# A minibinder for a Nocardia TY-Chap N-terminal domain-containing protein

Target sequence: MAELPSRATLIIAAPGNRYVQFQQFDIKLSAELTGNYYLTEPISDDAAQRLSDLGWNAPVLQREIENWRRSLLWPIPHSALVDLARSVAIGLHDALGVGSPEELRATGWTEASGDLDLSVLGSMARRGGG

Starting binder: NNGFDLRDPTERAMFLAGAYVLAFLFPTEESLRNFERLAEDPDYSEEIKEDIRRFIRFLRRRLAQ

Backbone model:
Amino acid sequence: MAELPSRATLIIAAPGNRYVQFQQFDIKLSAELTGNYYLTEPISDDAAQRLSDLGWNAPVLQREIENWRRSLLWPIPHSALVDLARSVAIGLHDALGVGSPEELRATGWTEASGDLDLSVLGSMARRGGG
Amino acid sequence: NNGFDLRDPTERAMFLAGAYVLAFLFPTEESLRNFERLAEDPDYSEEIKEDIRRFIRFLRRRLAQ
């Protein structure tokens, strides 16, 4: 049976297709980090090993799975959510080279509200230096 | 306004995931203020608030450097 459509989406993205996408489904929260298919320069072997060690499932291009994937099944303990977010931040910074808050934009969508005004999250990204 | 409806547990999880990602990447004064507000939100359990307070201490340390 095909998986139901996402009920909510949050994307935090930098130029060059360097992003995380969170998708909320009925039974799980899924996260994807940009895989090499979408990058001009592949991530280093050390970075790929780091993501695997953090629990990310590697891309499988022969199955048209282009991104790194992790998910959490509901109900989600708060500590698991924090750990997922920490591993996303490591992926964005150490693997994908996101080094400045000015690079980041947040966009999102929910089934209930459509496109969202995410100015709170966007302001959290700004002004790391100044 | 957070965009996501924080009374809905699934939308709340989405917002918190994004907020934690940004705070881990770039601890900023605005991130700290947002987490301070979350720690005082009566809709959260004391367990969640305690985890948020631990993260606030982390953010304060990083911002003082």
């Amino acid at each position: 049976m095909a998986e139901l459509p996402s009920r909510a989406t949050l994307i935090i993205a930098a130029p060059g297709n360097r992003y995380v996408q969170f998708q909320q489904f009925d039974i799980k929260l899924s996260a994807e980090l940009t895989g090499n298919y979408y990058l001009t320069e592949p991530i280093s072997d050390d970075a790929a090993q780091r993501l695997s060690d953090l629990g990310w499932n590697a891309p499988v291009l022969q199955r048209e799975i282009e991104n790194w994937r992790r998910s959490l099944l509901w109900p989600i303990p708060h500590s698991a959510l924090v750990d997922l977010a920490r591993s996303v931040a490591i992926g964005l910074h150490d693997a994908l080279g996101v080094g400045s808050p000015e690079e980041l934009r947040a966009t999102g969508w929910t089934e209930a509200s459509g496109d969202l005004d995410l100015s709170v999250l966007g302001s959290m990204a700004r002004r790391g230096g100044g | 306004n957070n965009g996501f409806d924080l009374r809905d547990p699934t939308e709340r999880a989405m917002f918190l995931a994004g907020a934690y990602v940004l705070a881990f990447l770039f601890p900023t004064e605005e991130s700290l203020r947002n987490f301070e507000r979350l720690a005082e939100d009566p809709d959260y359990s004391e367990e969640i608030k305690e985890d948020i307070r631990r993260f606030i201490r982390f953010l304060r340390r990083r911002l003082a450097q």

The binder's helix 1 lay across a largely hydrophobic site, between the target's strands (L10, I12, F22) and helices (H78 to H93, V120 to M124). All structures and binding effects here came from a predictive model, with nothing measured in a lab. Each candidate was made from the best design so far, called the template.

## Helix 1 and its neighbours

The first candidate carried F15Q and V21I. F15 had touched the target's V120 and L121, and V21 its I12, F22, A85 and V88. It ranked better and became the template. The pose shifted, Q15 hydrogen-bonded to the target's D117 backbone, and I21 kept all but I12. Either the polar anchor or the fuller hydrophobic side chain may have helped.

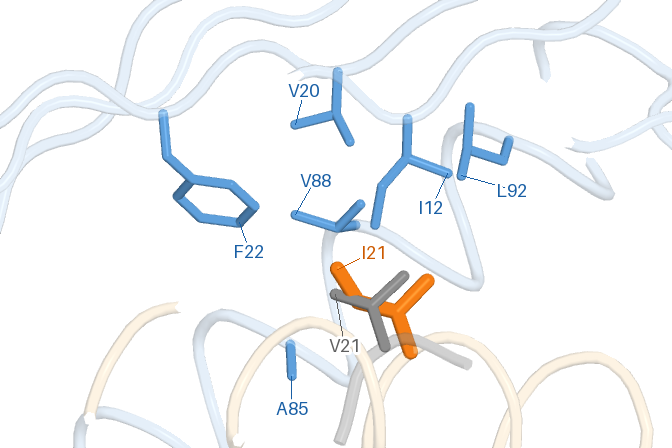
V21I (old side chain gray, new orange) among target residues in blue, including I12, F22, A85 and V88. In every panel, a dashed line is a polar contact in that particular model; the text follows the consensus of the predictions, so the two can differ.

Next came A13R and Y20M. A13 had grazed the target's L81, while Y20 hydrogen-bonded to H78 and leaned on V82. Predicted binding was far weaker. No reliable pose emerged, so crowding by arginine and loss of the tyrosine hydrogen bond are only possible explanations.

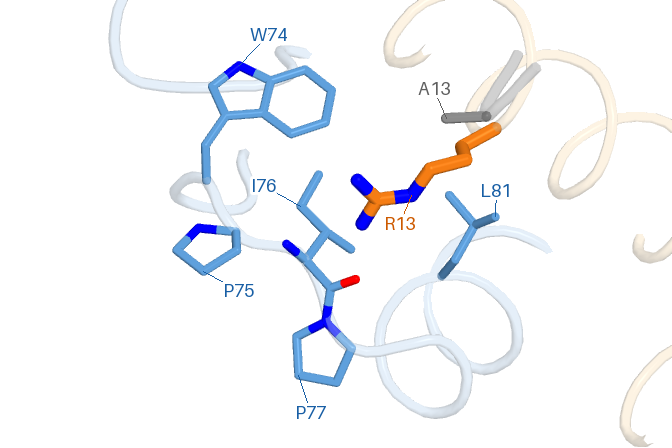
A13R, laid onto the earlier pose, near the target's W74, I76 and L81.

G18A and L38A changed a glycine just reaching the target's I12, L121 and M124, and a leucine resting on V120. The ranking stayed about level, and neither was kept. A18 met the target's L10, I12 and L121 while A38 nearly let go of V120, so a gain and a loss may have cancelled.

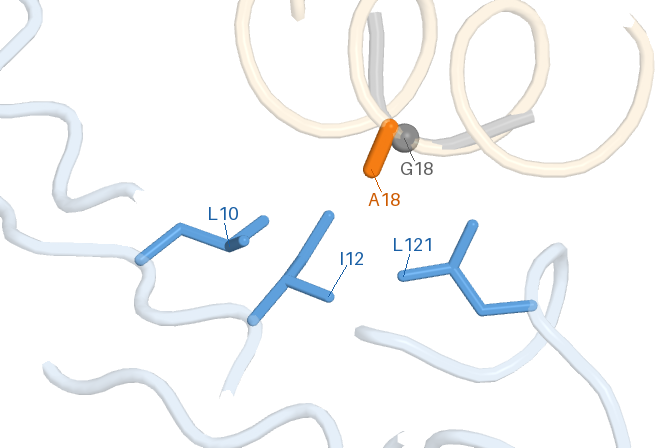
G18A beside the target's L10, I12 and L121.

In L16M with R37I, the leucine had touched the target's L81 and the arginine had hydrogen-bonded to its V120 backbone. Predicted affinity was essentially unchanged, and the template stayed. M16 still met L81 and I37 lay against V120, suggesting that hydrophobic contact could substitute there.

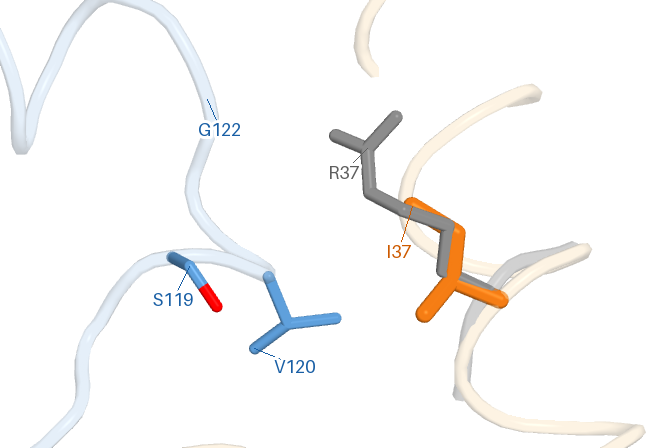
R37I near the target's S119, V120 and G122.

## The N-terminal loop and helix 2

N2F and S31L followed. N2 had shared a backbone hydrogen bond with the target's H78, and S31 had no stable partner. This candidate outperformed the template in silico and replaced it. F2 found no lasting contact, but L31 reached the target's L121, and binder E11 gained a hydrogen bond to S113. Leucine covering a hydrophobic neighbour is a plausible reason, though it was never tested alone.

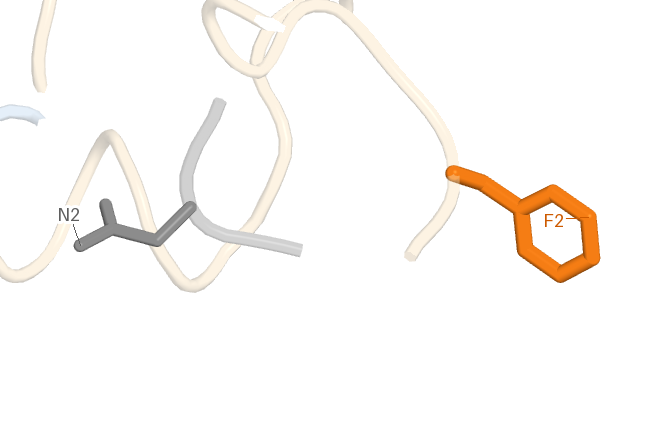
N2F, with the old binder laid onto the new pose and no target residue near enough to draw.

P9N came with L38Y. P9 had touched the target's Q24 and W74 and made a backbone hydrogen bond with S6, and L38 sat on V120. The pair scored below the template. Y38 retained V120, but N9 only skimmed W74, so proline's rigid ring may have been holding the loop in place.

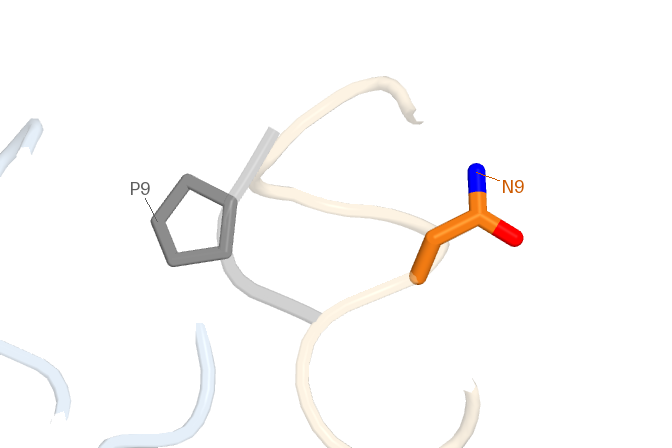
P9N, with the old binder laid onto the new pose and no target residue within drawing range.

## The flanks of helix 1 and the loop after it

L16Y and F26W altered the contact with the target's L81 and a phenylalanine nestled among its V98, G99, S100, P101, L104 and M124. Predicted affinity decreased. Y16 added H78 and W26 lost M124, while binder I21 and L25 lost the target's I12 and L92, respectively. The larger rings may have unsettled helix 1.

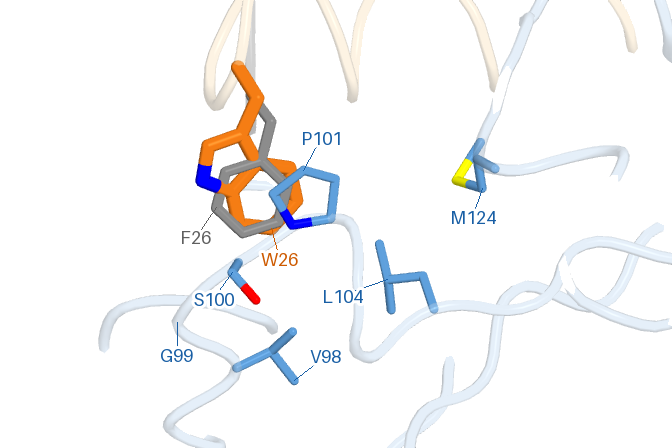
F26W against the target's V98 to P101, L104 and M124.

Y20I was paired with L38W. Y20 had hydrogen-bonded to the target's H78 and also covered L81 and V82, while L38 touched V120. The result ranked far worse. W38 kept V120, but I20 reached only V82 and A85. Like methionine earlier, isoleucine lacks the ring and hydroxyl that seem to suit H78, although neither was tried alone.

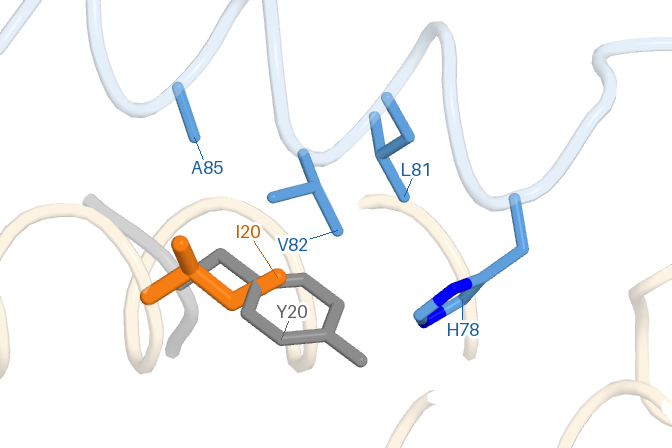
Y20I beside the target's H78, L81, V82 and A85.

Another candidate combined L6T and F26Y. L6 had touched the target's H78 and L81, with a backbone hydrogen bond to I76, and F26 occupied the pocket around P101. It underperformed in silico. T6 had no stable partner and Y26 kept only P101. Threonine may be too short, and the added hydroxyl may fit the pocket poorly.

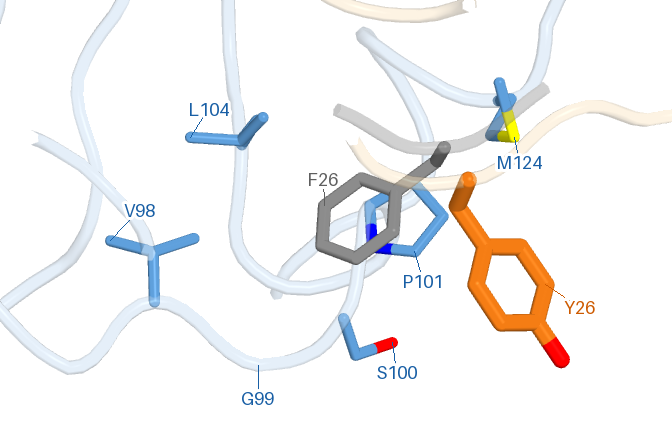
F26Y with the target's V98 to P101, L104 and M124.

## The strand face and the edges of the site

With M14N and N34V, the methionine had spanned the target's A8 to L10, F22 to Q24 and L116, and the asparagine had hydrogen-bonded to its V120 backbone. Predicted affinity fell sharply. N14 bonded to the A8 backbone but otherwise met only L10, and V34 touched V120 without the hydrogen bond. A short polar residue probably left the strand face poorly covered.

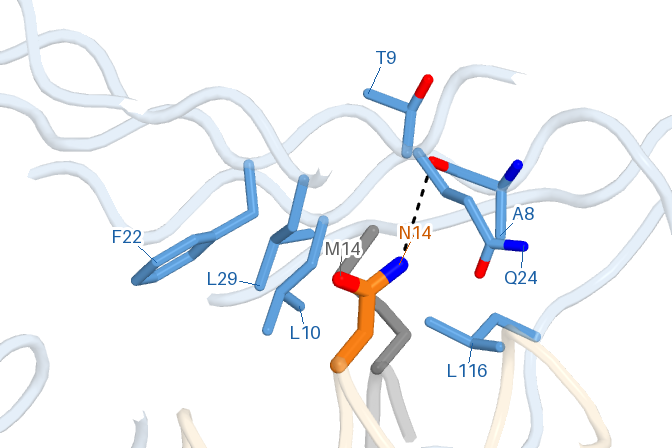
M14N over the target's A8, L10, F22, Q24 and L116.

L6M and D51N changed residues that both touched the target's H78, with L6 also meeting I76 and L81. This candidate ranked worse. N51 stayed on H78, but M6 moved to the target's L4, P5 and W74, and binder I48 lost H78. Reduced coverage of that histidine could be responsible.

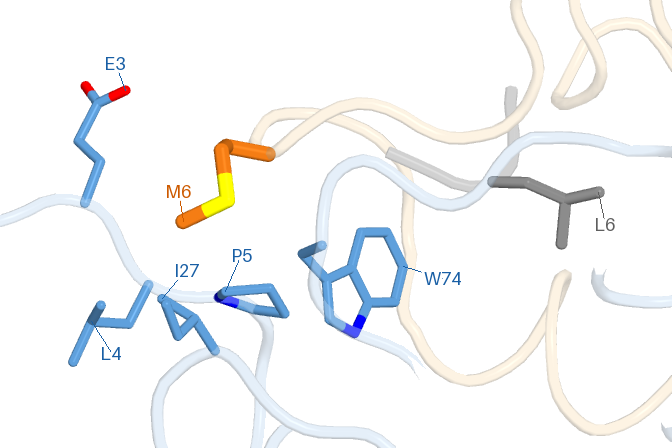
L6M, with the old binder laid onto the new pose, near the target's L4, P5 and W74.

D8R and F24Q were tried together. D8 had brushed the target's P5 and W74, and F24 lay across its V82, A85 and R86. Predicted binding was weaker. R8 remained marginal, while the new glutamine touched R86 and bonded to the V82 backbone, apparently a poor trade for a broad aromatic surface.

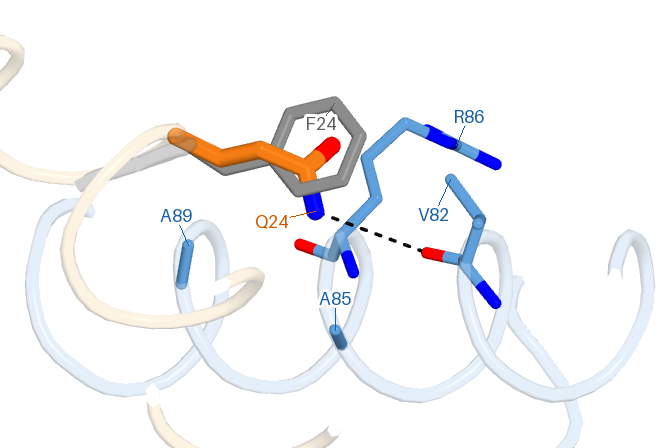
F24Q beside the target's V82, A85, R86 and A89.

D8E with A19G changed the same peripheral aspartate and an alanine touching the target's V120. The candidate scored below the template. E8 had no lasting contact, G19 only grazed V120 and L121, and binder L31 lost L121. Glycine removes a methyl group and tends to loosen helices, either of which might matter.

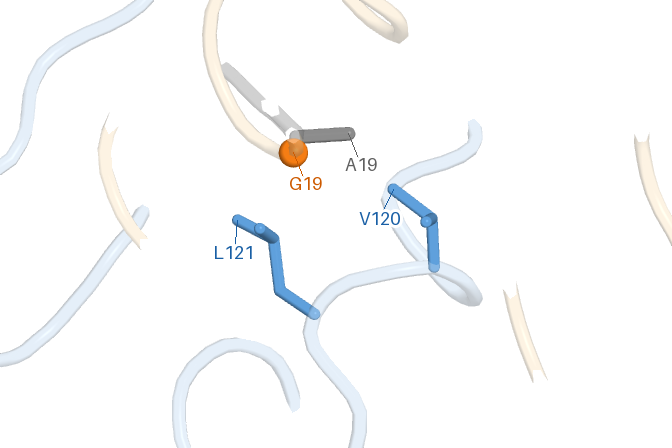
A19G near the target's V120 and L121.

## The end of helix 1 and the P101 pocket

P9Q and F26Q replaced the proline by the target's S6, Q24 and W74 and the phenylalanine in its P101 pocket. Predicted affinity decreased. Q9 held only W74 and Q26 only P101, suggesting that flexible polar side chains stood in poorly for these rings.

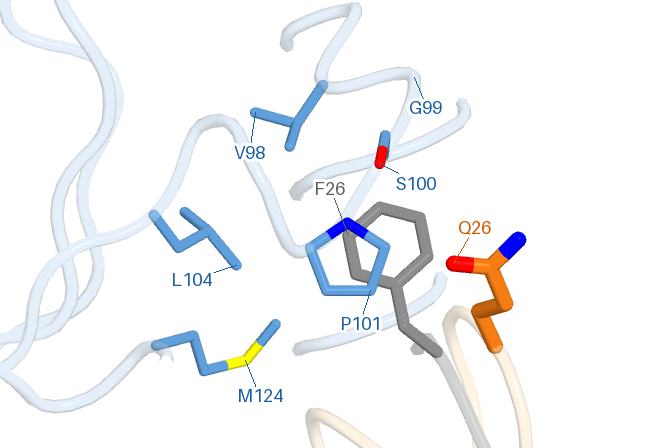
F26Q facing the target's V98 to P101, L104 and M124.

L25I and F26L involved neighbours, with L25 on the target's A89, L92 and H93 and F26 in the adjoining pocket. Together they ranked worse. I25 exchanged H93 for S100 and P101, while L26 retained just P101. Shape seems to have mattered beyond hydrophobicity alone.

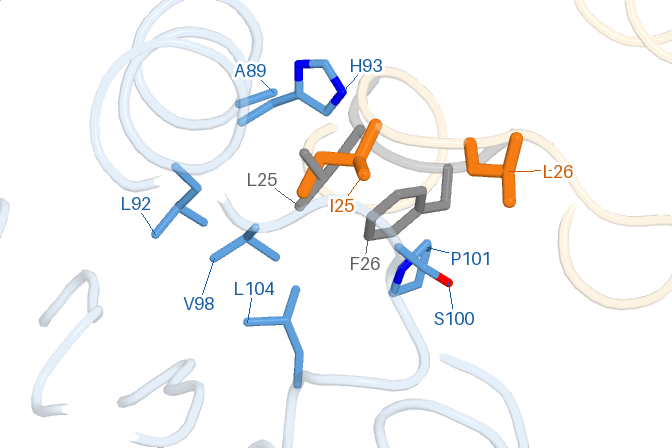
L25I and F26L near the target's A89, L92, H93, P101 and L104.

Then L16M was combined with L25V, at residues touching the target's L81 and its A89, L92 and H93, respectively. This scored far below the template. M16 only skimmed H78 and L81, and V25 kept H93 alone. Since L16M had appeared in a neutral candidate, valine's shorter reach is the likelier cause.

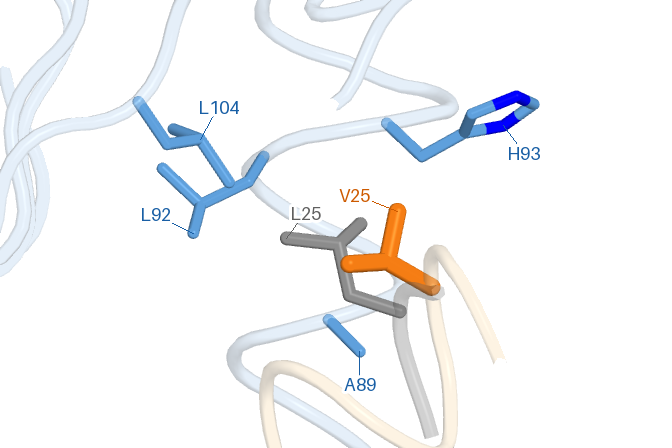
L25V beside the target's A89, L92, H93 and L104.

## The start of helix 1

R12Q and M14Y changed an arginine salt-bridged to the target's E3 and the methionine covering its strands. Predicted binding was weaker. Y14 kept most of that surface and hydrogen-bonded to the target's Q23 and Q24, but lost L116, while Q12 had no stable partner. The missing salt bridge may have outweighed tyrosine's additions.

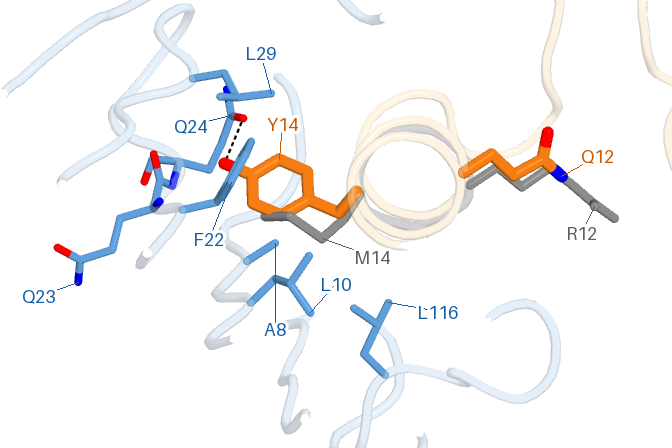
M14Y and R12Q, with target residues including L10, F22, Q23, Q24 and L116.

Q15K came with L38H. Q15 had hydrogen-bonded to the target's D117 backbone, and L38 rested on V120. The candidate underperformed by a wide margin in silico. K15 touched D117 with no hydrogen bond or salt bridge, and H38 almost lost V120. Both may have loosened this edge, though the contacts hardly explain so large a drop.

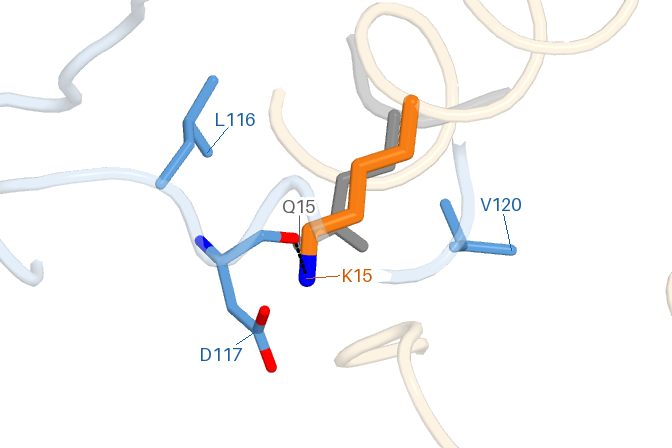
Q15K near the target's L116, D117 and V120.

## What the target wants

The best design carried N2F, F15Q, V21I and S31L. It ranked far better than the start, with a confidently predicted interface.

Final binder: NFGFDLRDPTERAMQLAGAYILAFLFPTEELLRNFERLAEDPDYSEEIKEDIRRFIRFLRRRLAQ

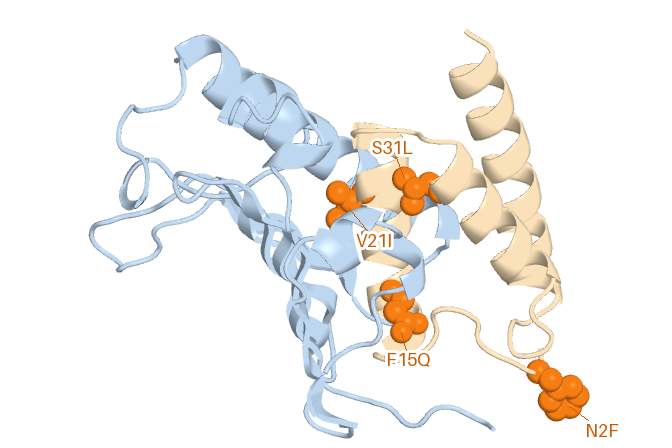
The final complex, with the target pale blue, the binder pale orange and side chains that differ from the start as orange spheres.

Substitutions came in pairs, so individual preferences remain inferences. The predictions favor a closely fitted hydrophobic core: binder M14 across the target's strands, I21 against F22 and V88, F24 over V82 and R86, L25 on A89 and L92, and F26 in the P101 pocket. Around it, they favor binder L6 and Y20 at the target's H78, P9 by W74 and L31 on L121, with polar anchors from R12 to E3, Q15 to the D117 backbone and N34 to the V120 backbone.

They disfavor shortening the binder's core side chains or making them polar, replacing Y20 or F26, and putting glycine at 19. Every candidate with an aromatic residue at 38 also ranked worse, even when it kept contact with the target's V120.